# Designing a nanobody against a Lupinus knottin

The target is a knottin (scorpion toxin type) from Lupinus: MAEAFVKKMTLFIVVTLLVWKIQPAECNALNYPLSPCSQPDCMDNCKRILRELYIIGFCANISSCICIYI

The starting nanobody, numbered sequentially along its chain: QVQLQESGGGLVQPGGSLRLSCAASGSISGILAMGWYRQDPGKGRELVALIFNSGTLIYAGSVKGRFTISRDNAKNTVYLEMSSLKPEDTAVYYCNAIRGTSSGGVEDFWGQGTQVTVSS

Predicted structure:
Amino acid sequence: MAEAFVKKMTLFIVVTLLVWKIQPAECNALNYPLSPCSQPDCMDNCKRILRELYIIGFCANISSCICIYI
Amino acid sequence: QVQLQESGGGLVQPGGSLRLSCAASGSISGILAMGWYRQDPGKGRELVALIFNSGTLIYAGSVKGRFTISRDNAKNTVYLEMSSLKPEDTAVYYCNAIRGTSSGGVEDFWGQGTQVTVSS
């Protein structure tokens, strides 16, 4: 019982550590004023500005657009 | 209406340097960012570098560490210092200004383009 639990926890810890050694993609954020902000406008603007670097765009609030890019 | 006057392109050998300039005039209020895109024949324009009013700088990964964008606010002029130029940097470079619109979009203004050719 205790030995099987320790092995299971050790396996989870090792697997978790191995997953974290996979480098995450580097992402950057641009925050710019857009008033009013709508999801379609923010997304379209982010795509036009960032071109091939674009990942996603979304409104932070009614007056702010966030673009995520590589 | 925004007018963009580009200068500074040309032919240079690999490893060389060039400085591009772009002066903005006309209805320049509301401009959020200025910078440079480049285009190979038959392809779309790709981002090279932008400088935002906030001071935020954006570079394409292929030019980071080699190109530097800067702005002179008194002259409404942006500069692109290009160093360690490679043949793959050969393109038409377009100055761009981005202005927010009242309808929630952005509006692009473009220069005529200047050819940069990196060849031995």
């Amino acid at each position: 019982m205790a030995e099987a639990f320790v092995k299971k926890m050790t396996l989870f810890i090792v697997v978790t550590l191995l997953v974290w050694k996979i480098q995450p993609a580097e992402c950057n954020a641009l925050n710019y004023p857009l008033s009013p902000c709508s999801q379609p406008d923010c997304m379209d603007n982010c795509k036009r500005i960032l071109r091939e670097l674009y990942i996603i765009g979304f409104c932070a609030n009614i007056s702010s657009c966030i673009c995520i890019y590589i | 209406q925004v007018q963009l006057q580009e200068s500074g392109g040309g032919l240079v050998q690999p490893g060389g340097s060039l400085r591009l300039s772009c002066a903005a005039s006309g209805s320049i209020s509301g401009i959020l960012a200025m910078g440079w895109y480049r285009q190979d024949p038959g392809k779309g324009r790709e981002l090279v570098a932008l400088i935002f009013n906030s001071g935020t700088l954006i570079y394409a990964g292929s030019v980071k560490g080699r190109f530097t964008i800067s702005r002179d606010n008194a002259k409404n002029t942006v500069y692109l210092e290009m160093s360690s130029l490679k043949p793959e940097d050969t393109a038409v470079y377009y100055c761009n200004a981005i202005r927010g619109t009242s309808s929630g979009g952005v509006e692009d203004f473009w220069g005529q383009g200047t050819q940069v050719t990196v060849s031995s």

All structures and binding outcomes here are computed predictions, and none comes from an assay.

## 1. F52->L/L57->R

Real talk, is F52->L/L57->R bad news for binding? Yes, predicted binding suffers relative to the starting design, which remains the running best.

Both positions lie in the binder's CDR2 loop, where F52 rests against the target's L30 and L57 only grazes the target's Y69. The mutant trades an aromatic ring for a smaller side chain and adds a positive charge nearby. It has no reliable modelled pose, and either mutation could be responsible.

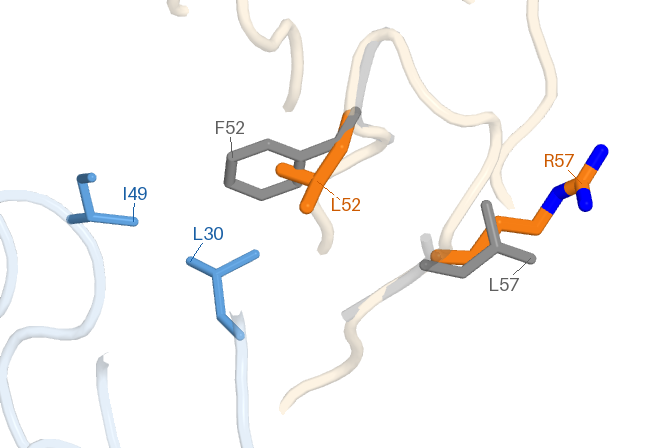
F52->L/L57->R is laid onto the earlier design's pose near target L30 and I49, with old side chains in gray, new ones in orange and target residues in blue. Dashes in these pictures mark polar contacts in a single prediction; the discussion ignores those that don't recur across predictions.

## 2. L32->S

Could L32->S cost the binder some of its grip on the target? No, the predicted grip stays about as before, and the mutation is not kept.

The binder's L32, in CDR1, leans on the target's Y32. Serine is small and polar and would offer that ring less surface, so the tie suggests this contact contributes little at this stage. The mutant's pose is uncertain, however, which limits that inference.

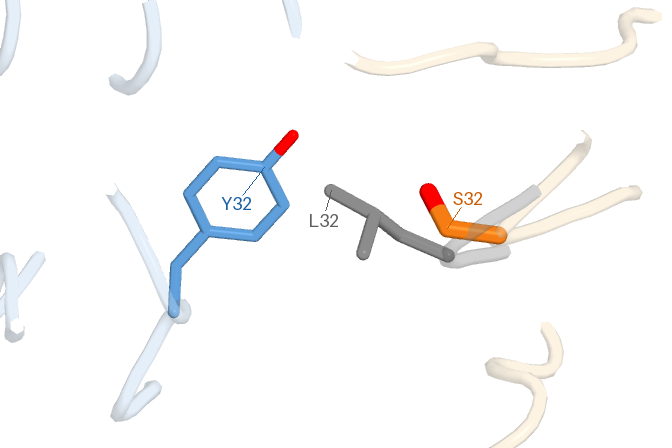
L32->S is shown beside target Y32.

## 3. I98->V/D108->S

Can the I98->V/D108->S mutant out-bind the running best? No, it falls short in the prediction and is dropped.

In the binder's CDR3, I98 packs against the target's helical I49, and D108 forms a salt bridge with the target's R48. Valine shortens the first side chain, and serine removes the second one's charge. Either could hurt, but with no dependable pose and both changed together, their effects cannot be separated.

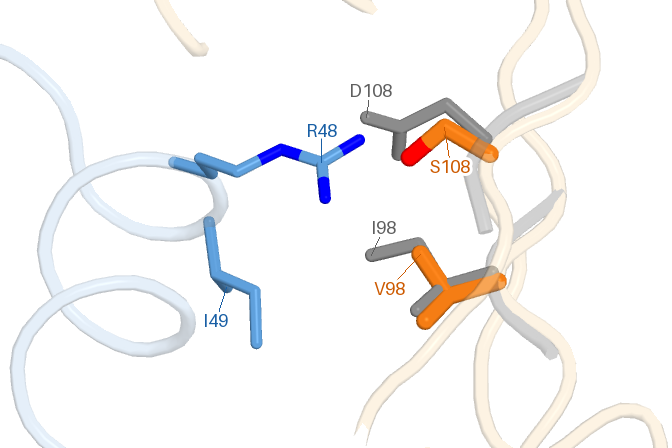
I98->V/D108->S is laid onto the earlier design's pose, with target R48 and I49.

## 4. I98->D

If the running best acquires I98->D, which direction would binding move? Upward, most likely, and by a large predicted margin. This mutant becomes the running best.

The binder's isoleucine made a hydrophobic contact with the target's I49. Aspartate instead forms a salt bridge with the target's R48, and both hydrogen-bonds to and packs against the target's Y32. Further along CDR3, G104 loses its backbone hydrogen bond to target N45, while V106 loses its packing on N45 and its backbone bond to R48.

A carboxylate can pair with an arginine while accepting a hydrogen bond from a tyrosine. That fit probably outweighs the losses, and it shows that a position holding a greasy residue may have better polar partners within reach.

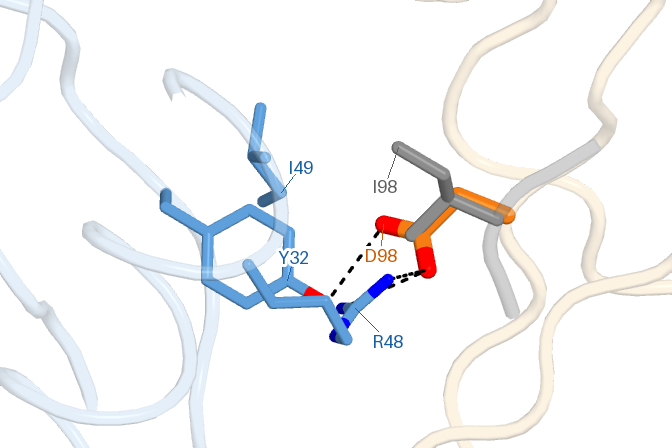
I98->D is shown with target Y32, R48 and I49.

## 5. I58->R

Does the binder bind the target better with I58->R? No, it is predicted to bind far worse, so I58 stays.

This CDR2 isoleucine nestles against the target's L30, L50 and Y69, a hydrophobic patch where strands and helix meet. Arginine brings a long, charged side chain that probably suits neither the shape nor the chemistry of the patch. The mutant yields no trustworthy pose to check this against.

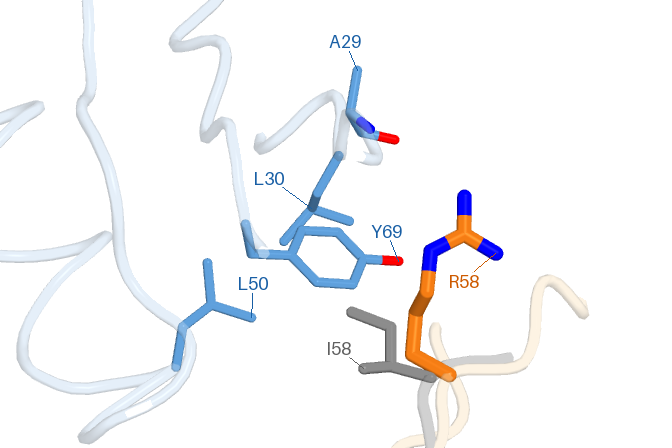
I58->R is laid onto the earlier design's pose, among target A29, L30, L50 and Y69.

## 6. F52->H

Weaker or stronger: the binder with F52->H? Neither, according to the prediction, and the running best keeps F52.

Like phenylalanine, histidine packs on the target's L30. It also reaches the target's Y32 and hydrogen-bonds to the backbone of target N31. Elsewhere, the binder's L50 and D98 gain contact with target I49, but its D108 loses the salt bridge to target R48. The gains and the loss may offset each other, so new contacts at the mutated position need not mean a better interface.

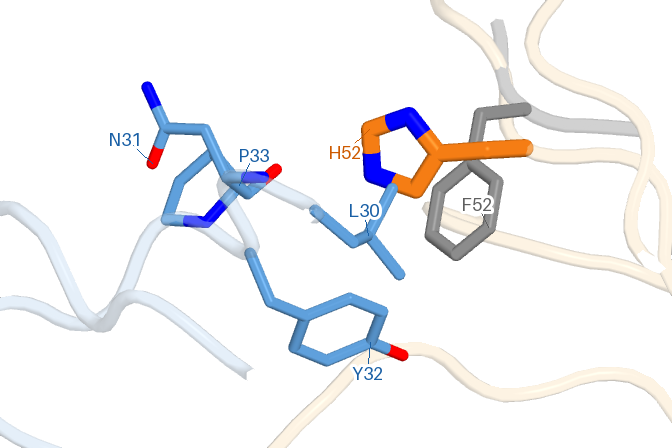
F52->H is shown with target L30, N31, Y32 and P33.

## 7. D98->T

Is D98->T bad news for binding? Yes, predicted binding suffers badly, and the aspartate is retained.

The binder's D98 links the target's Y32 and R48. Threonine can form hydrogen bonds, but it has no charge to pair with arginine. No convincing pose emerges for this mutant, and the likely lesson is that polarity alone cannot replace the carboxylate.

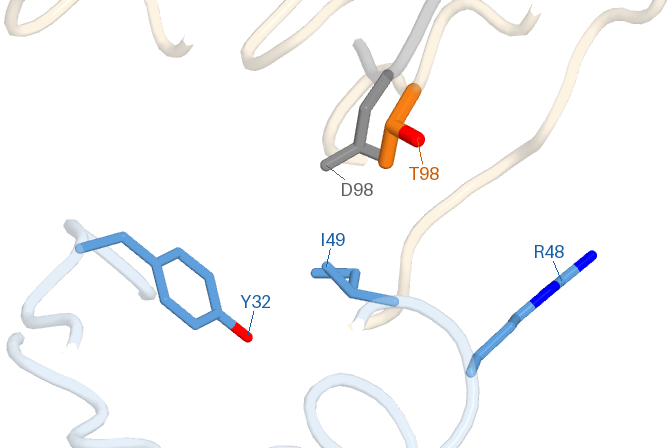
D98->T is shown with target Y32, R48 and I49.

## 8. S103->T

Could S103->T cost the binder some of its grip? No, the predicted grip tightens, and T103 joins D98 in the running best.

Neither serine nor threonine at this CDR3 position makes lasting contact with the target, so the contacts do not explain the gain. Threonine's extra methyl group might influence the loop's shape, but that is conjecture.

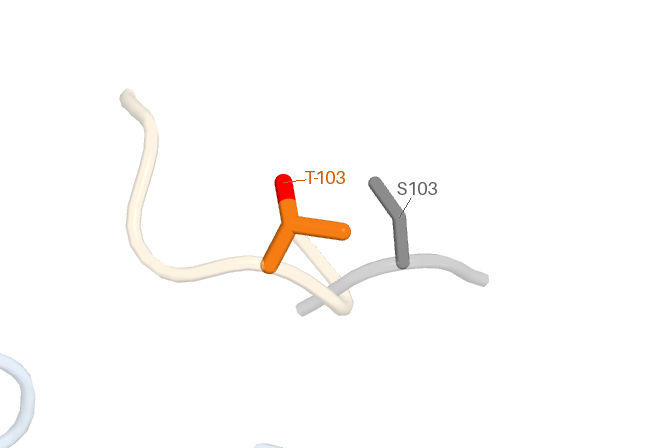
S103->T is shown with no target residue close enough to draw.

## 9. D108->F

Can the D108->F mutant out-bind the running best? No, it is predicted to fall far short and is discarded.

Phenylalanine packs against the target's R48 where aspartate formed a salt bridge. The binder's F52 and V106 gain contact with target Y32, and its G104 makes a backbone hydrogen bond with target S35. Meanwhile, D98 stops packing on Y32 and V106 on R48.

The new contacts evidently do not compensate. R48 seems to be better served by an opposite charge here than by a ring, although the rearrangement around it may also matter.

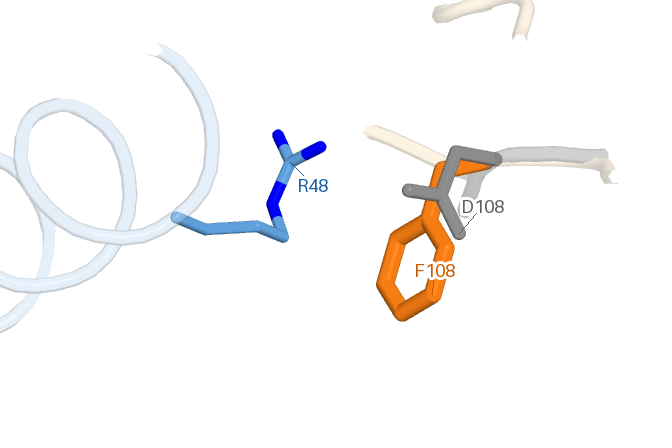
D108->F is shown beside target R48.

## 10. V106->P

Suppose the running best acquires V106->P: which way would binding move? Probably nowhere. The prediction stays about flat, and V106 is kept.

The binder's valine, in CDR3, lies against the target's R48, whereas proline has no steady contact. The neighbouring binder residue E107 now packs on R48 and forms a salt bridge with it, which may make up the difference. At the target's Y32, the binder's F52 gains packing and D98 loses it.

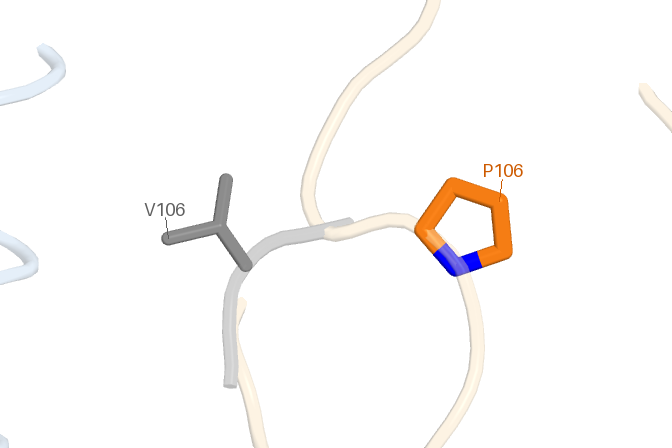
V106->P is shown with the old binder laid onto the new pose and no target residue close enough to draw.

## 11. F52->Y/I58->L

Does the binder bind better with F52->Y/I58->L? No, far worse in the prediction, and neither mutation is adopted.

Both look conservative, since one adds a hydroxyl and the other moves a branch point. Yet the binder's F52 and I58 both touch the target's L30, and I58 also meets target L50 and Y69, so the pair alters two sides of one patch. The mutant has no well-defined pose, and on its own it cannot tell us which mutation matters.

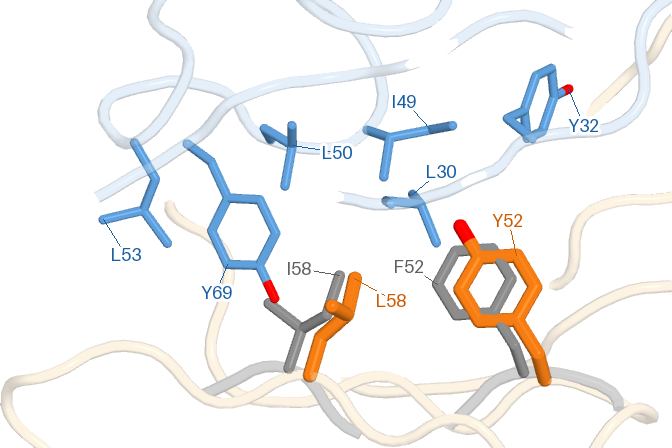
F52->Y/I58->L is shown with target L30, Y32, I49, L50, L53 and Y69.

## 12. D98->V

Weaker or stronger: the binder with D98->V? Much weaker, as modelled, so the running best stands.

Valine is close to aspartate in size, but its side chain can neither hydrogen-bond to the target's Y32 nor pair with the target's R48. As with threonine, the pose is unreliable. Filling the space is apparently not enough.

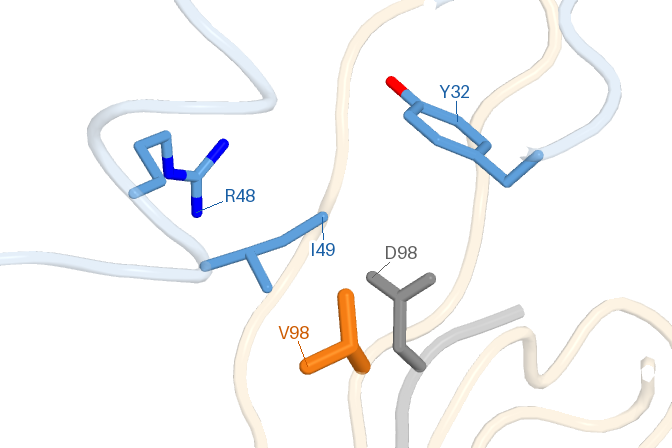
D98->V is shown with target Y32, R48 and I49.

## 13. D98->I

Real talk, is D98->I bad news for binding? Yes, predicted binding drops sharply, and D98 stays.

Restoring the original isoleucine brings back its packing on target I49, along with the contacts from the binder's G104 and V106 to target N45. The binder's framework L47 also reaches target L53, while its L32 leaves target Y32. Position 98 loses its bonds to Y32 and R48, and this reversal supports the inference that they are worth more than the contacts they displaced.

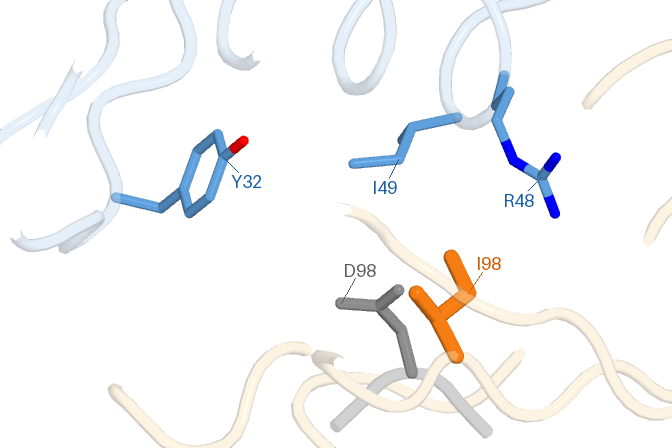
D98->I is shown with target Y32, R48 and I49.

## 14. I58->L

Could I58->L cost the binder some of its grip? Yes, the predicted grip loosens greatly, and the mutation is rejected.

Leucine still touches the target's L30 and Y69, but misses the target's L50, which isoleucine reaches. The two side chains have the same atoms and differ in branching, so shape probably matters here as well as hydrophobicity. This mutation alone could account for the drop in mutant 11, leaving the effect of F52->Y unknown.

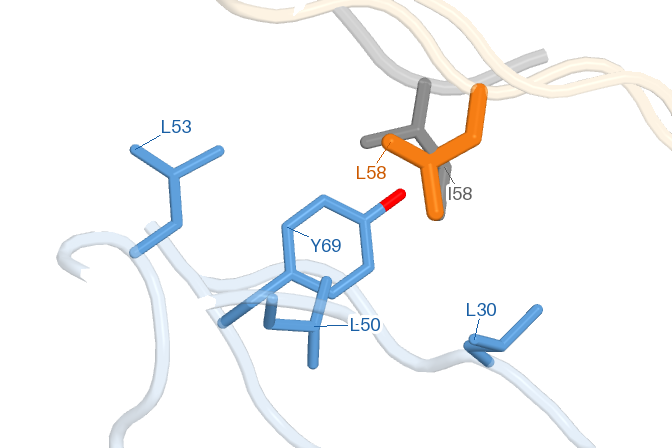
I58->L is shown among target L30, L50, L53 and Y69.

## 15. L50->I/S102->M

Can the L50->I/S102->M mutant out-bind the running best? Yes, it is predicted to, and both mutations are carried forward.

The binder's position 50, in CDR2, just brushes the target's I49 as either leucine or isoleucine. Its position 102, in CDR3, has no persistent target contact before or after. What does appear is a hydrogen bond from the binder's T101 to the target's N45. A small adjustment of the loop may explain the gain, but neither mutation can be credited alone.

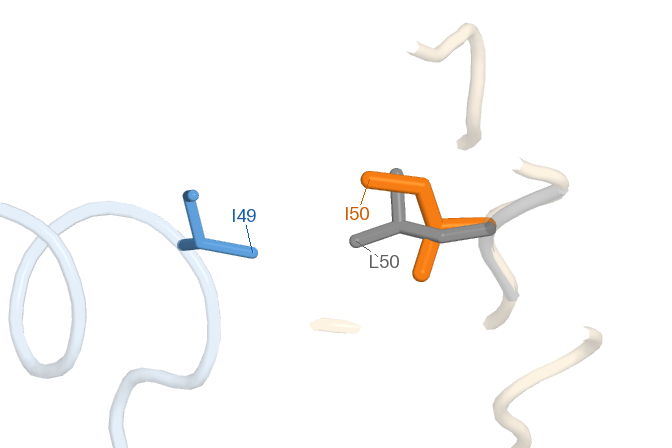
The L50->I mutation is shown beside target I49.

## 16. D98->Y

If the running best acquires D98->Y, which direction would binding move? Downward, most likely, with a large predicted loss, so D98 remains.

Tyrosine packs on the target's I49 and hydrogen-bonds to the backbone of target R48, replacing the salt bridge and the bond to target Y32. The binder's V106 gains contacts with target N45 and R48, but its L32 leaves Y32 and its T101 leaves target L34 and N45. A bulky neutral ring seems to unsettle its neighbours without supplying the charge R48 favors.

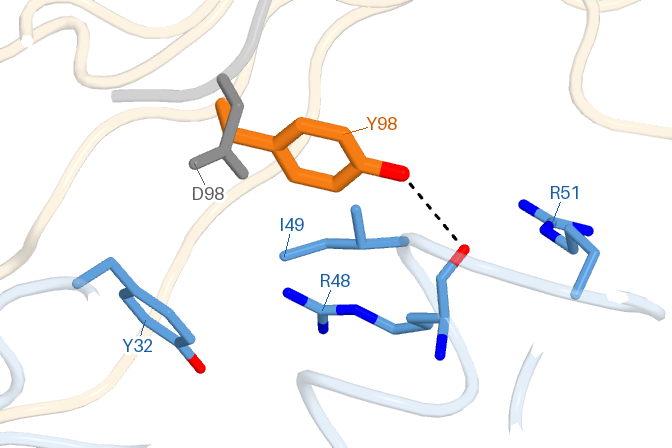
D98->Y is shown with target Y32, R48, I49 and R51.

## 17. I58->F

Does the binder bind the target better with I58->F? No, the prediction is far worse, and the running best is unchanged.

Phenylalanine is hydrophobic, but larger and flatter than the isoleucine that fits against the target's L30, L50 and Y69. Without a credible pose, a poor fit is only an inference, though it agrees with the losses for arginine and leucine.

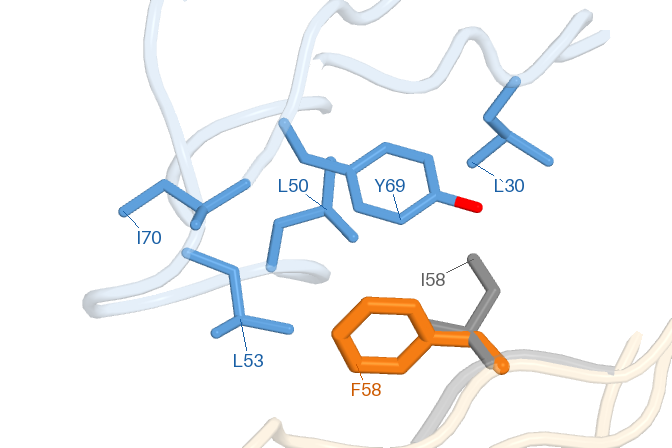
I58->F is laid onto the earlier design's pose, with target L30, L50, L53, Y69 and I70.

## What this target wants from a binder

The best design overall carries L50->I/I98->D/S102->M/S103->T: QVQLQESGGGLVQPGGSLRLSCAASGSISGILAMGWYRQDPGKGRELVAIIFNSGTLIYAGSVKGRFTISRDNAKNTVYLEMSSLKPEDTAVYYCNADRGTMTGGVEDFWGQGTQVTVSS

It is predicted to bind far better than the starting design, with a confidently modelled interface.

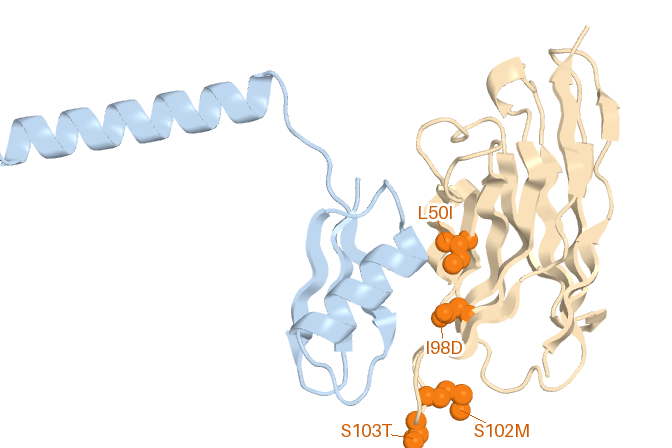
The final complex has the target in pale blue, the binder in pale orange and the side chains that differ from the start as orange spheres.

The predictions favor acidic side chains around the target's R48. The binder's D98 pairs with it while hydrogen-bonding to target Y32, and D108 supplies another salt bridge. They also favor isoleucine at binder position 58, fitted against the target's L30, L50 and Y69. Beside it, position 52 accepts either phenylalanine or histidine against L30.

Around these anchors, the binder's L32 rests on target Y32, V106 lies along R48, and T101 touches L34 and hydrogen-bonds to N45. Positions 32 and 106 each tolerate the substitution tried. From the framework, Y37 bonds to the backbone of target I49 and packs on I49 and R51, while L47 meets target L50. The binder's E46 sits near the like-charged target E52, a possible repulsion that goes untested. T103 and the I50/M102 pair are favored too, though they make little or no direct contact.

The predictions argue against neutral residues at binder position 98, whether small, greasy or aromatic, and against exchanging the charge at 108 for a ring. They also disfavor added charge, extra bulk or even different branching at position 58.